Interviewer: The target is a pyocin activator PrtN family protein from Photobacterium: MRNNSTFAALLTKYDNQILVPLSSVCEEFLGVNYRVARRQYAKNRLLIPIVRLSNSQKAPLLVHLEDLACFIELQRSRAKYQ

The starting design is a 69-residue minibinder: SSHDLSPAERRAVRRRLERIFARNGEQFQRLYREALEEGDRRAIRQVERLFARFLRMLRDMYREYFADD

Co-folded model of the target and the binder:
């Protein structure tokens, strides 16, 4: 069950909010600043799914913490076996 | 499992799930209101799907703590 400790830790980190801005996750978890993360999203190269609720240019780019937890666990698995 | 939890531990888990529901409910209400104000039917459906996903997440978390039988 991959959602247990990693997801619980993320909920604690983000004050129990499950939809958080990409800007709040990109440096720590993606290793890039927000400008670079936005460019990667625009080029369809971002490795986590993005929630964008409208076509407005002002619409925030959001990350679901379950998806972030899955990404983190996948990176841990790859590092462990490389 | 839930049968290994003390009554105090069970109460703490329920309170945490209630806090998660309350915190995210406020965000979903805001997102829904904004989508309605813009008249964006696609956004309305997406907020509804995200809220349904959120409720399934809470059910699954509840089952992890309370469905050991």

How does it sit?

Designer: Along the binder's first helix, Arg16 hydrogen bonds to target Ala8 and Thr12, while Ile20, Arg23, Asn24, Gln27 and Phe28 meet the target stretch from Asp15 to Leu19. Binder Leu31, Gln46 and Val47 gather around target Leu53. On the second helix, Leu50, Phe54 and Met57 cover target Val51, Ile18 and Phe7, and Arg53 pairs with target Glu66 and Asp67. These structures, like the direction of every binding change, are computed predictions that no measurement has confirmed.

Interviewer: That is our reference, the best design so far. What about a trial of Gly25 to Tyr, Leu31 to Phe and Gln46 to Arg?

Designer: Affinity is expected to stay about the same, so the reference stands. Phe31 adds contact with target Leu62, Arg46 bonds to the backbone of target Arg52, and Tyr25 finds no lasting partner. The extra contacts bring no evident benefit.

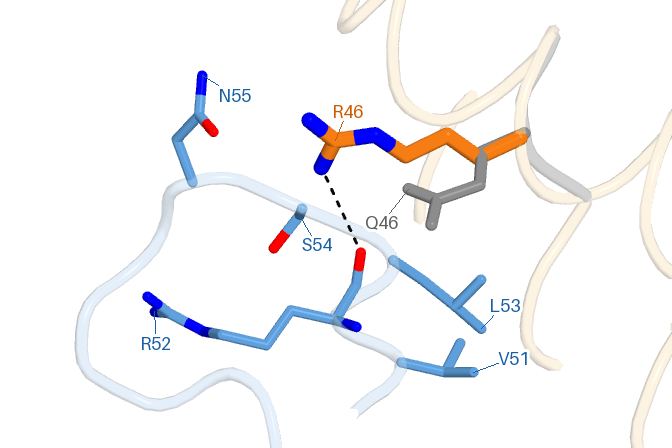
Gln46 to Arg, with the old side chain gray, the new one orange and target Val51 through Asn55 blue. Throughout, dashed lines are the polar contacts of just the one model drawn; the description keeps to bonds found in a majority of the models.

Interviewer: Arg16 to Leu, Glu38 to Phe and Phe54 to Asp?

Designer: They are expected to reduce affinity greatly, and no reliable pose emerges. Leucine cannot make Arg16's hydrogen bonds, and aspartate puts charge where Phe54 covered target Ile18. Glu38 only grazed the target, but the effects cannot be separated.

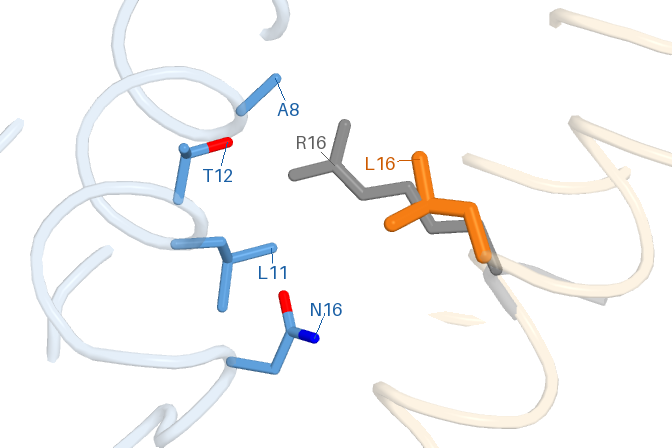
Arg16 to Leu near target Ala8, Leu11, Thr12 and Asn16.

Interviewer: Arg23 to Asn alone?

Designer: This is expected to reduce affinity, and it leaves the binder's placement uncertain. Arg23 forms a salt bridge with target Asp15 and hydrogen bonds to its backbone and to target Gln17. Short, neutral asparagine probably cannot sustain that network.

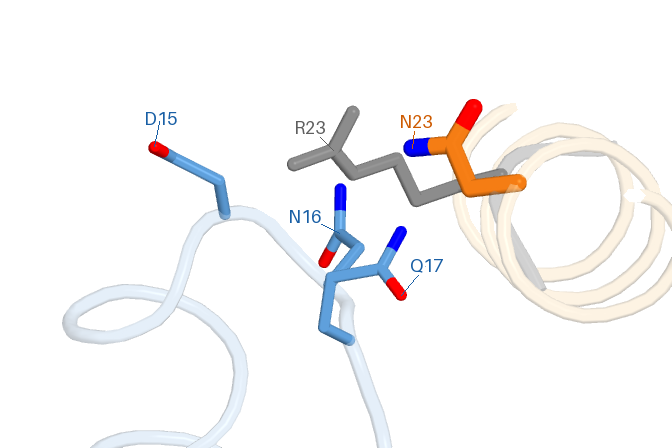
Arg23 to Asn beside target Asp15, Asn16 and Gln17.

Interviewer: Gln27 to Pro with Gln46 to Leu?

Designer: Little change in affinity is expected, and neither is kept. Leu46 still rests on target Leu53. Pro27 gives up hydrogen bonds to target Gln17 and Leu19, suggesting they are dispensable, unless Leu46 compensates.

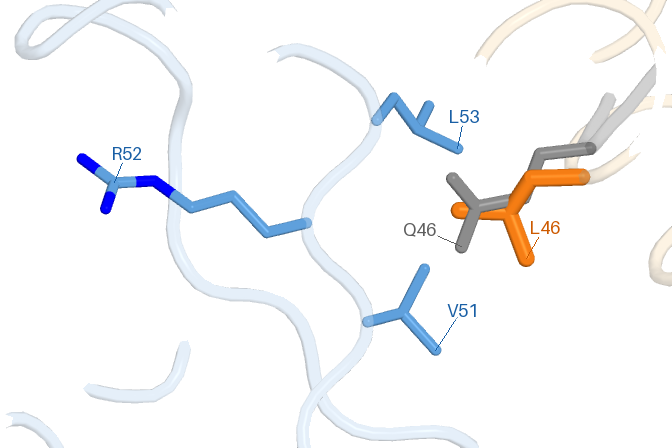
Gln46 to Leu beside target Val51, Arg52 and Leu53.

Interviewer: How about Arg16 to Phe, Arg23 to Tyr and Gln27 to Leu?

Designer: That trial is expected to reduce affinity sharply, with no dependable pose. All the original side chains hydrogen bond to the target, and greasier replacements probably suit that polar surface poorly, especially around target Asp15.

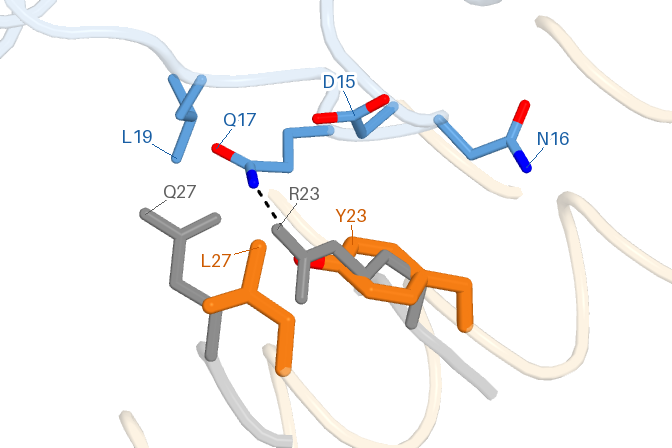
Arg23 to Tyr and Gln27 to Leu near target Asp15, Asn16, Gln17 and Leu19.

Interviewer: Asn24 to Leu, Gln27 to Thr and Met57 to Ile?

Designer: A large reduction in affinity is expected, and the new contacts are unclear. Asn24 bonds to the backbone of target Asn16 and Ile18, which a leucine side chain cannot do. That is a plausible cause, though the other mutations may contribute.

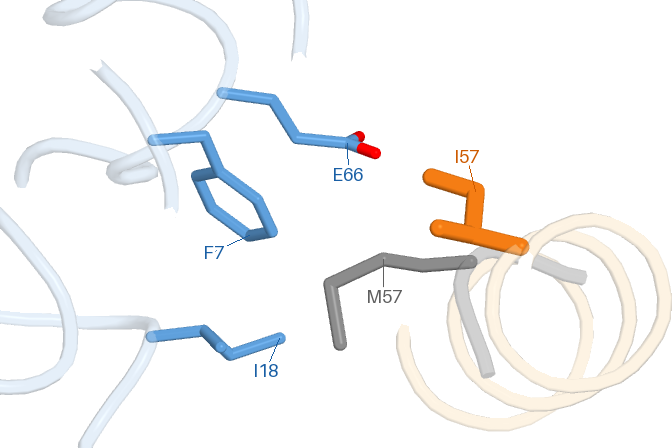
Met57 to Ile, laid onto the earlier design's pose, near target Phe7, Ile18 and Glu66.

Interviewer: Met57 to Leu?

Designer: It is expected to enhance affinity, and this design becomes the reference. Leucine touches the same target residues, Phe7, Ile18 and Glu66, so the contacts alone don't explain the gain. Perhaps a less flexible side chain pays less to settle there.

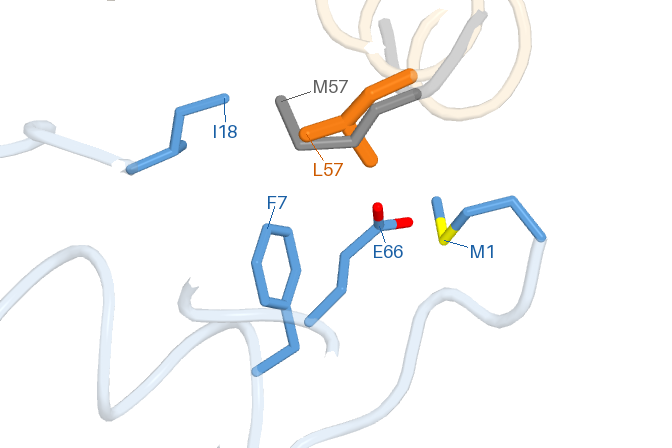
Met57 to Leu among target Met1, Phe7, Ile18 and Glu66.

Interviewer: Asp40 to His with Leu50 to Val?

Designer: The pair is expected to reduce affinity greatly, leaving no trustworthy pose. Asp40, in the binder's loop, only brushed target Leu53 and Ser54, while Leu50 lay against target Val51. Valine's shorter reach and weaker preference for helices may matter, as may the altered loop.

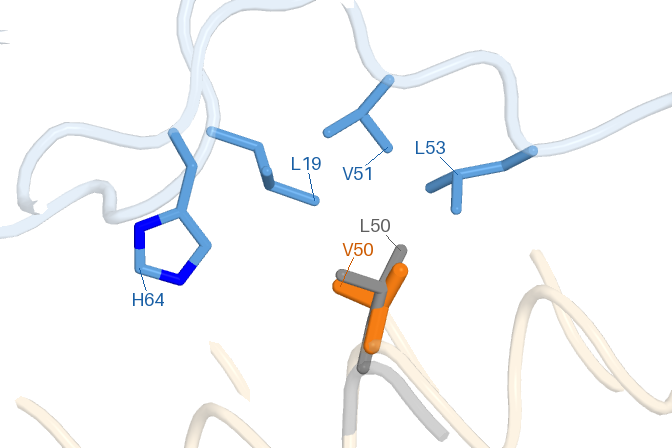
Leu50 to Val near target Leu19, Val51, Leu53 and His64.

Interviewer: What of Asn24 to Leu, Arg53 to Gln and Glu64 to Thr?

Designer: Expected affinity falls steeply, and the binder cannot be placed reliably. Glu64 was peripheral, so the likelier causes are losing Asn24's bonds to the target backbone and Arg53's salt bridges to target Glu66 and Asp67.

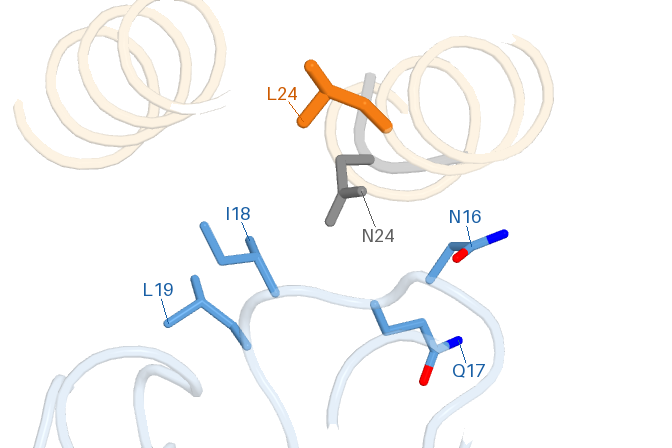
Asn24 to Leu beside target Asn16 through Leu19.

Interviewer: Arg23 to Ser and Phe28 to Val?

Designer: These are expected to reduce affinity severely, again without a settled pose. Serine cannot replace the salt bridge to target Asp15, and valine may fall short of target Leu19, where Phe28 rested.

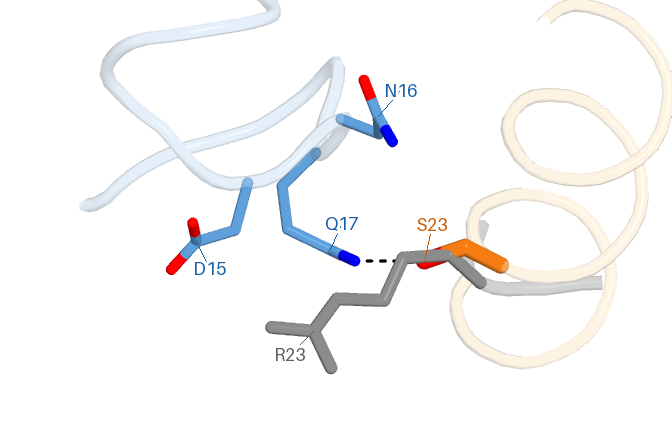
Arg23 to Ser beside target Asp15, Asn16 and Gln17.

Interviewer: Gln46 to Val by itself?

Designer: That mutation is expected to reduce affinity. Both side chains lie against target Leu53, so the contacts offer no explanation. Valine's branching close to the backbone might suit this helix less well.

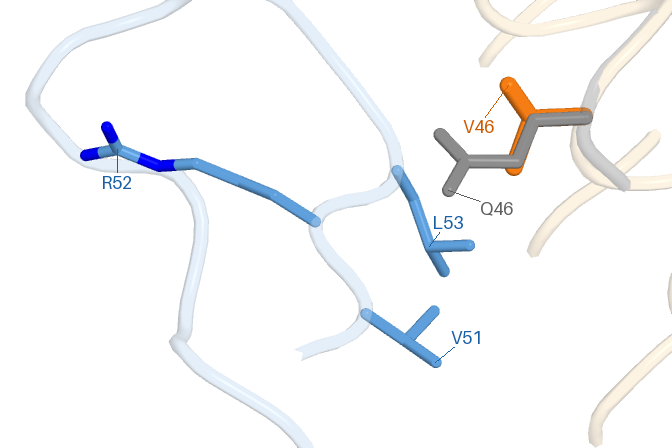
Gln46 to Val near target Val51, Arg52 and Leu53.

Interviewer: And Ala43 to Gly, Gln46 to Val and Glu64 to Arg together?

Designer: They too are expected to reduce affinity. Val46 keeps contact with target Leu53, but Gly43 largely loses it. Arg64 reaches target Asn4 and Arg16 regains its bond to the backbone of target Ala8, apparently without making up the difference.

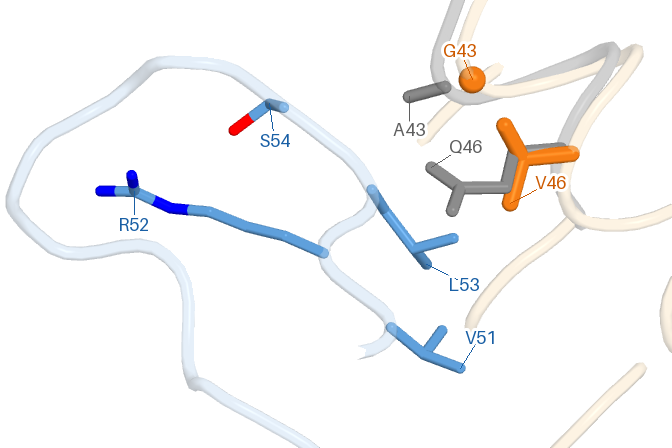
Gln46 to Val and Ala43 to Gly beside target Val51 through Ser54.

Interviewer: Arg16 to Pro with Leu57 to Ile?

Designer: Affinity is expected to hold roughly steady, and the reference stays. Ile57 keeps leucine's partners, while Pro16 loses the bond that Arg16 makes to target Asn16 in this reference. This hints that isoleucine was not the main trouble when it accompanied Asn24 to Leu.

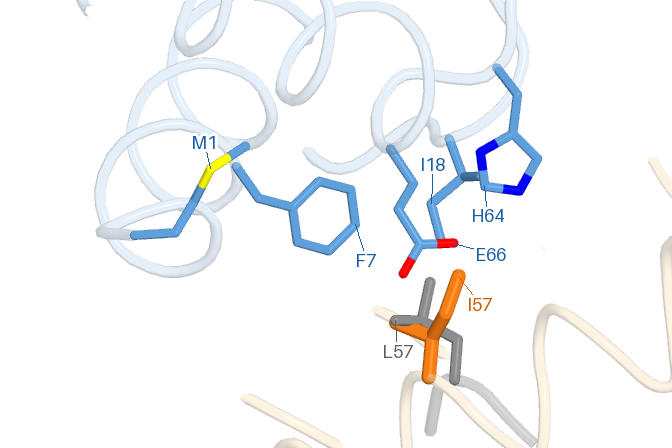
Leu57 to Ile near target Phe7, Ile18, His64 and Glu66.

Interviewer: Arg15 to Glu, Leu31 to Ala and Glu38 to Asp?

Designer: This trial is expected to enhance affinity, and all three enter the reference. Ala31 still touches target Leu53, and Gln27 now joins it, giving up its hydrogen bonds. Arg16 loses its bond to target Asn16, and neither Glu15 nor Asp38 has a steady partner. The smaller alanine may let the helix settle differently, but no mutation can be credited alone.

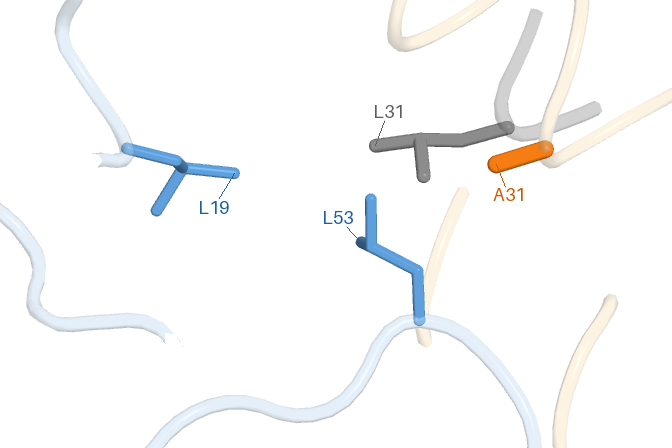
Leu31 to Ala near target Leu19 and Leu53.

Interviewer: What does Arg53 to Ala do?

Designer: It is expected to reduce affinity greatly. Alanine loses the packing against target His64 and the salt bridges to target Glu66 and Asp67, although binder Ala43 picks up target Ser54. This acidic patch appears to need a long, positive partner.

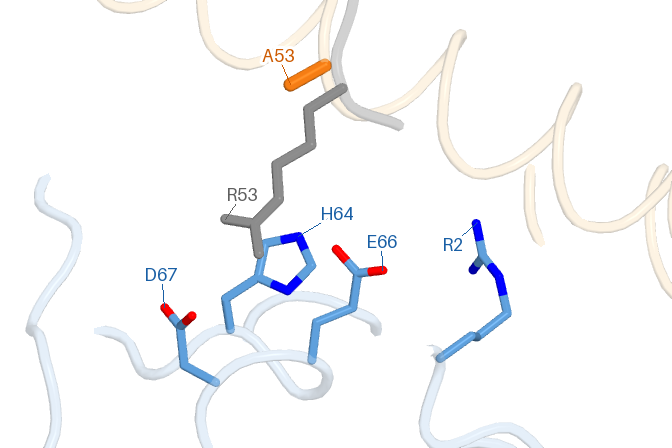
Arg53 to Ala near target Arg2, His64, Glu66 and Asp67.

Interviewer: Asp40 to Glu?

Designer: Reduced affinity is expected. In this reference Asp40 hydrogen bonds to target Asn55, which glutamate only skims. The charge is unchanged, so the extra length probably spoils the geometry.

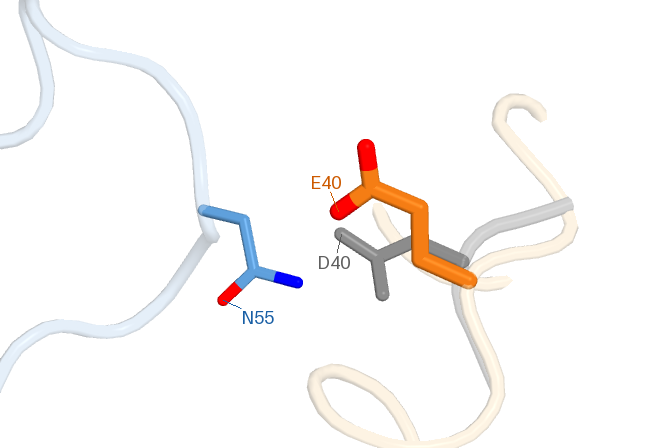
Asp40 to Glu beside target Asn55.

Interviewer: Ile20 to Gly, Arg23 to Met and Arg53 to Leu?

Designer: Together they are expected to reduce affinity drastically, and no convincing pose remains. Glycine removes the side chain that lay on target Asn16, and neither arginine's replacement can form salt bridges. Both helices probably lose their hold.

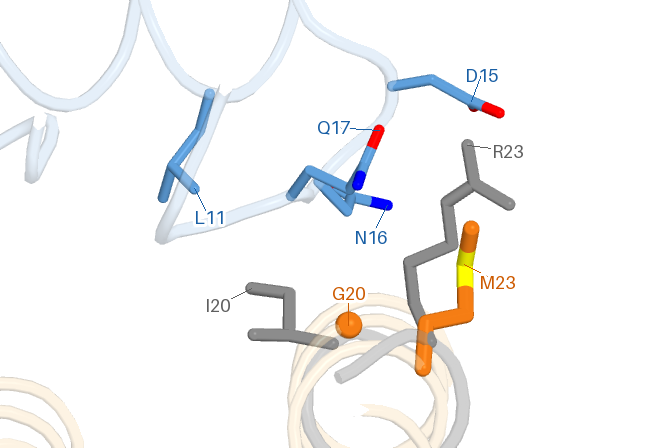
Arg23 to Met and Ile20 to Gly, laid onto the earlier design's pose, near target Leu11, Asp15, Asn16 and Gln17.

Interviewer: Arg16 to Glu with Leu57 to Ala?

Designer: Affinity is expected to drop sharply. Glu16 loses the bond Arg16 now makes to target Thr12. Ala57 keeps target Phe7, which binder Met61 also reaches, but loses target Ile18 and Glu66. Since Pro16 was tolerated, the shrunken side chain at 57 is a likely cause, though the charge reversal could also hurt.

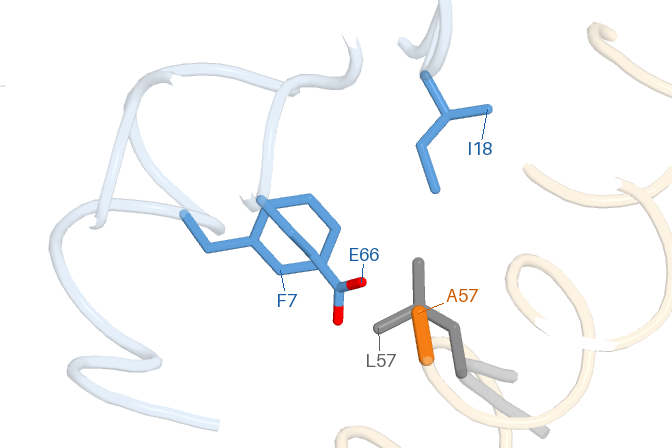
Leu57 to Ala near target Phe7, Ile18 and Glu66.

Interviewer: Gln46 to Val with Phe54 to Leu?

Designer: The combination is expected to enhance affinity and becomes the reference. Val46 touches the target only lightly, as Gln46 did, and Leu54 has less contact with target Ile18. Leu50 leaves target Val51, and Leu57 leaves target Ile18. However, binder Arg42 gains hydrogen bonds to target Asn55 and the backbone of target Arg52 and Ser54, which may outweigh those losses. Val46 alone was unfavorable earlier, so either its effect depends on context or Leu54 offsets it.

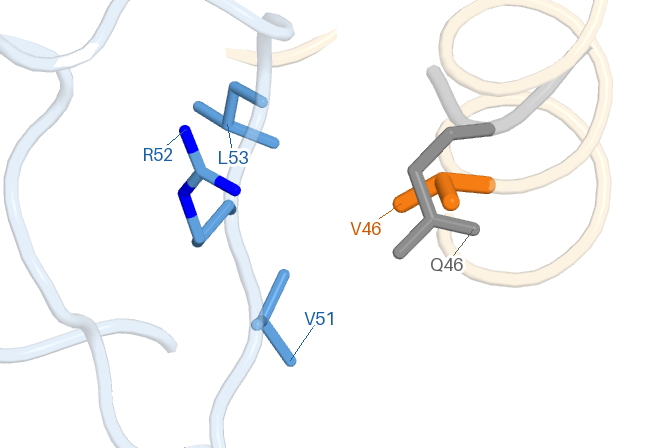
Gln46 to Val beside target Val51, Arg52 and Leu53.

Interviewer: Which design is best overall?

Designer: This latest reference: SSHDLSPAERRAVRERLERIFARNGEQFQRAYREALEDGDRRAIRVVERLFARLLRLLRDMYREYFADD

It carries Arg15 to Glu, Leu31 to Ala, Glu38 to Asp, Gln46 to Val, Phe54 to Leu and Met57 to Leu. Together they are expected to enhance affinity greatly over the start, and the interface is predicted with confidence.

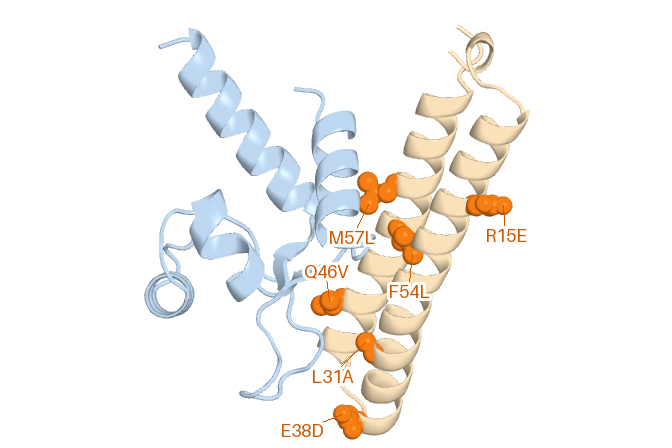
The final complex, with the target pale blue, the binder pale orange and side chains that differ from the start as orange spheres.

Interviewer: So what does this target want from a binder?

Designer: The predictions favor arginines at binder positions 23 and 53, facing target Asp15 and target Glu66 and Asp67 respectively. They favor leucine at 57 against target Phe7, and aspartate over glutamate at 40 beside target Asn55. Single mutations support each of these.

Less directly, they favor Asn24 and Arg42 bonding to the target backbone, and hydrophobic Phe28 and Leu50 against target Leu19. Binder positions 16 and 27 appear more forgiving, 31 and 54 accept smaller nonpolar residues in combination, and 46 seems to depend on its surroundings. The predictions argue against neutralizing either anchoring arginine and, on the evidence of combined mutations, against leucine at 24, aspartate at 54 or shrinking 28, 50 or 57.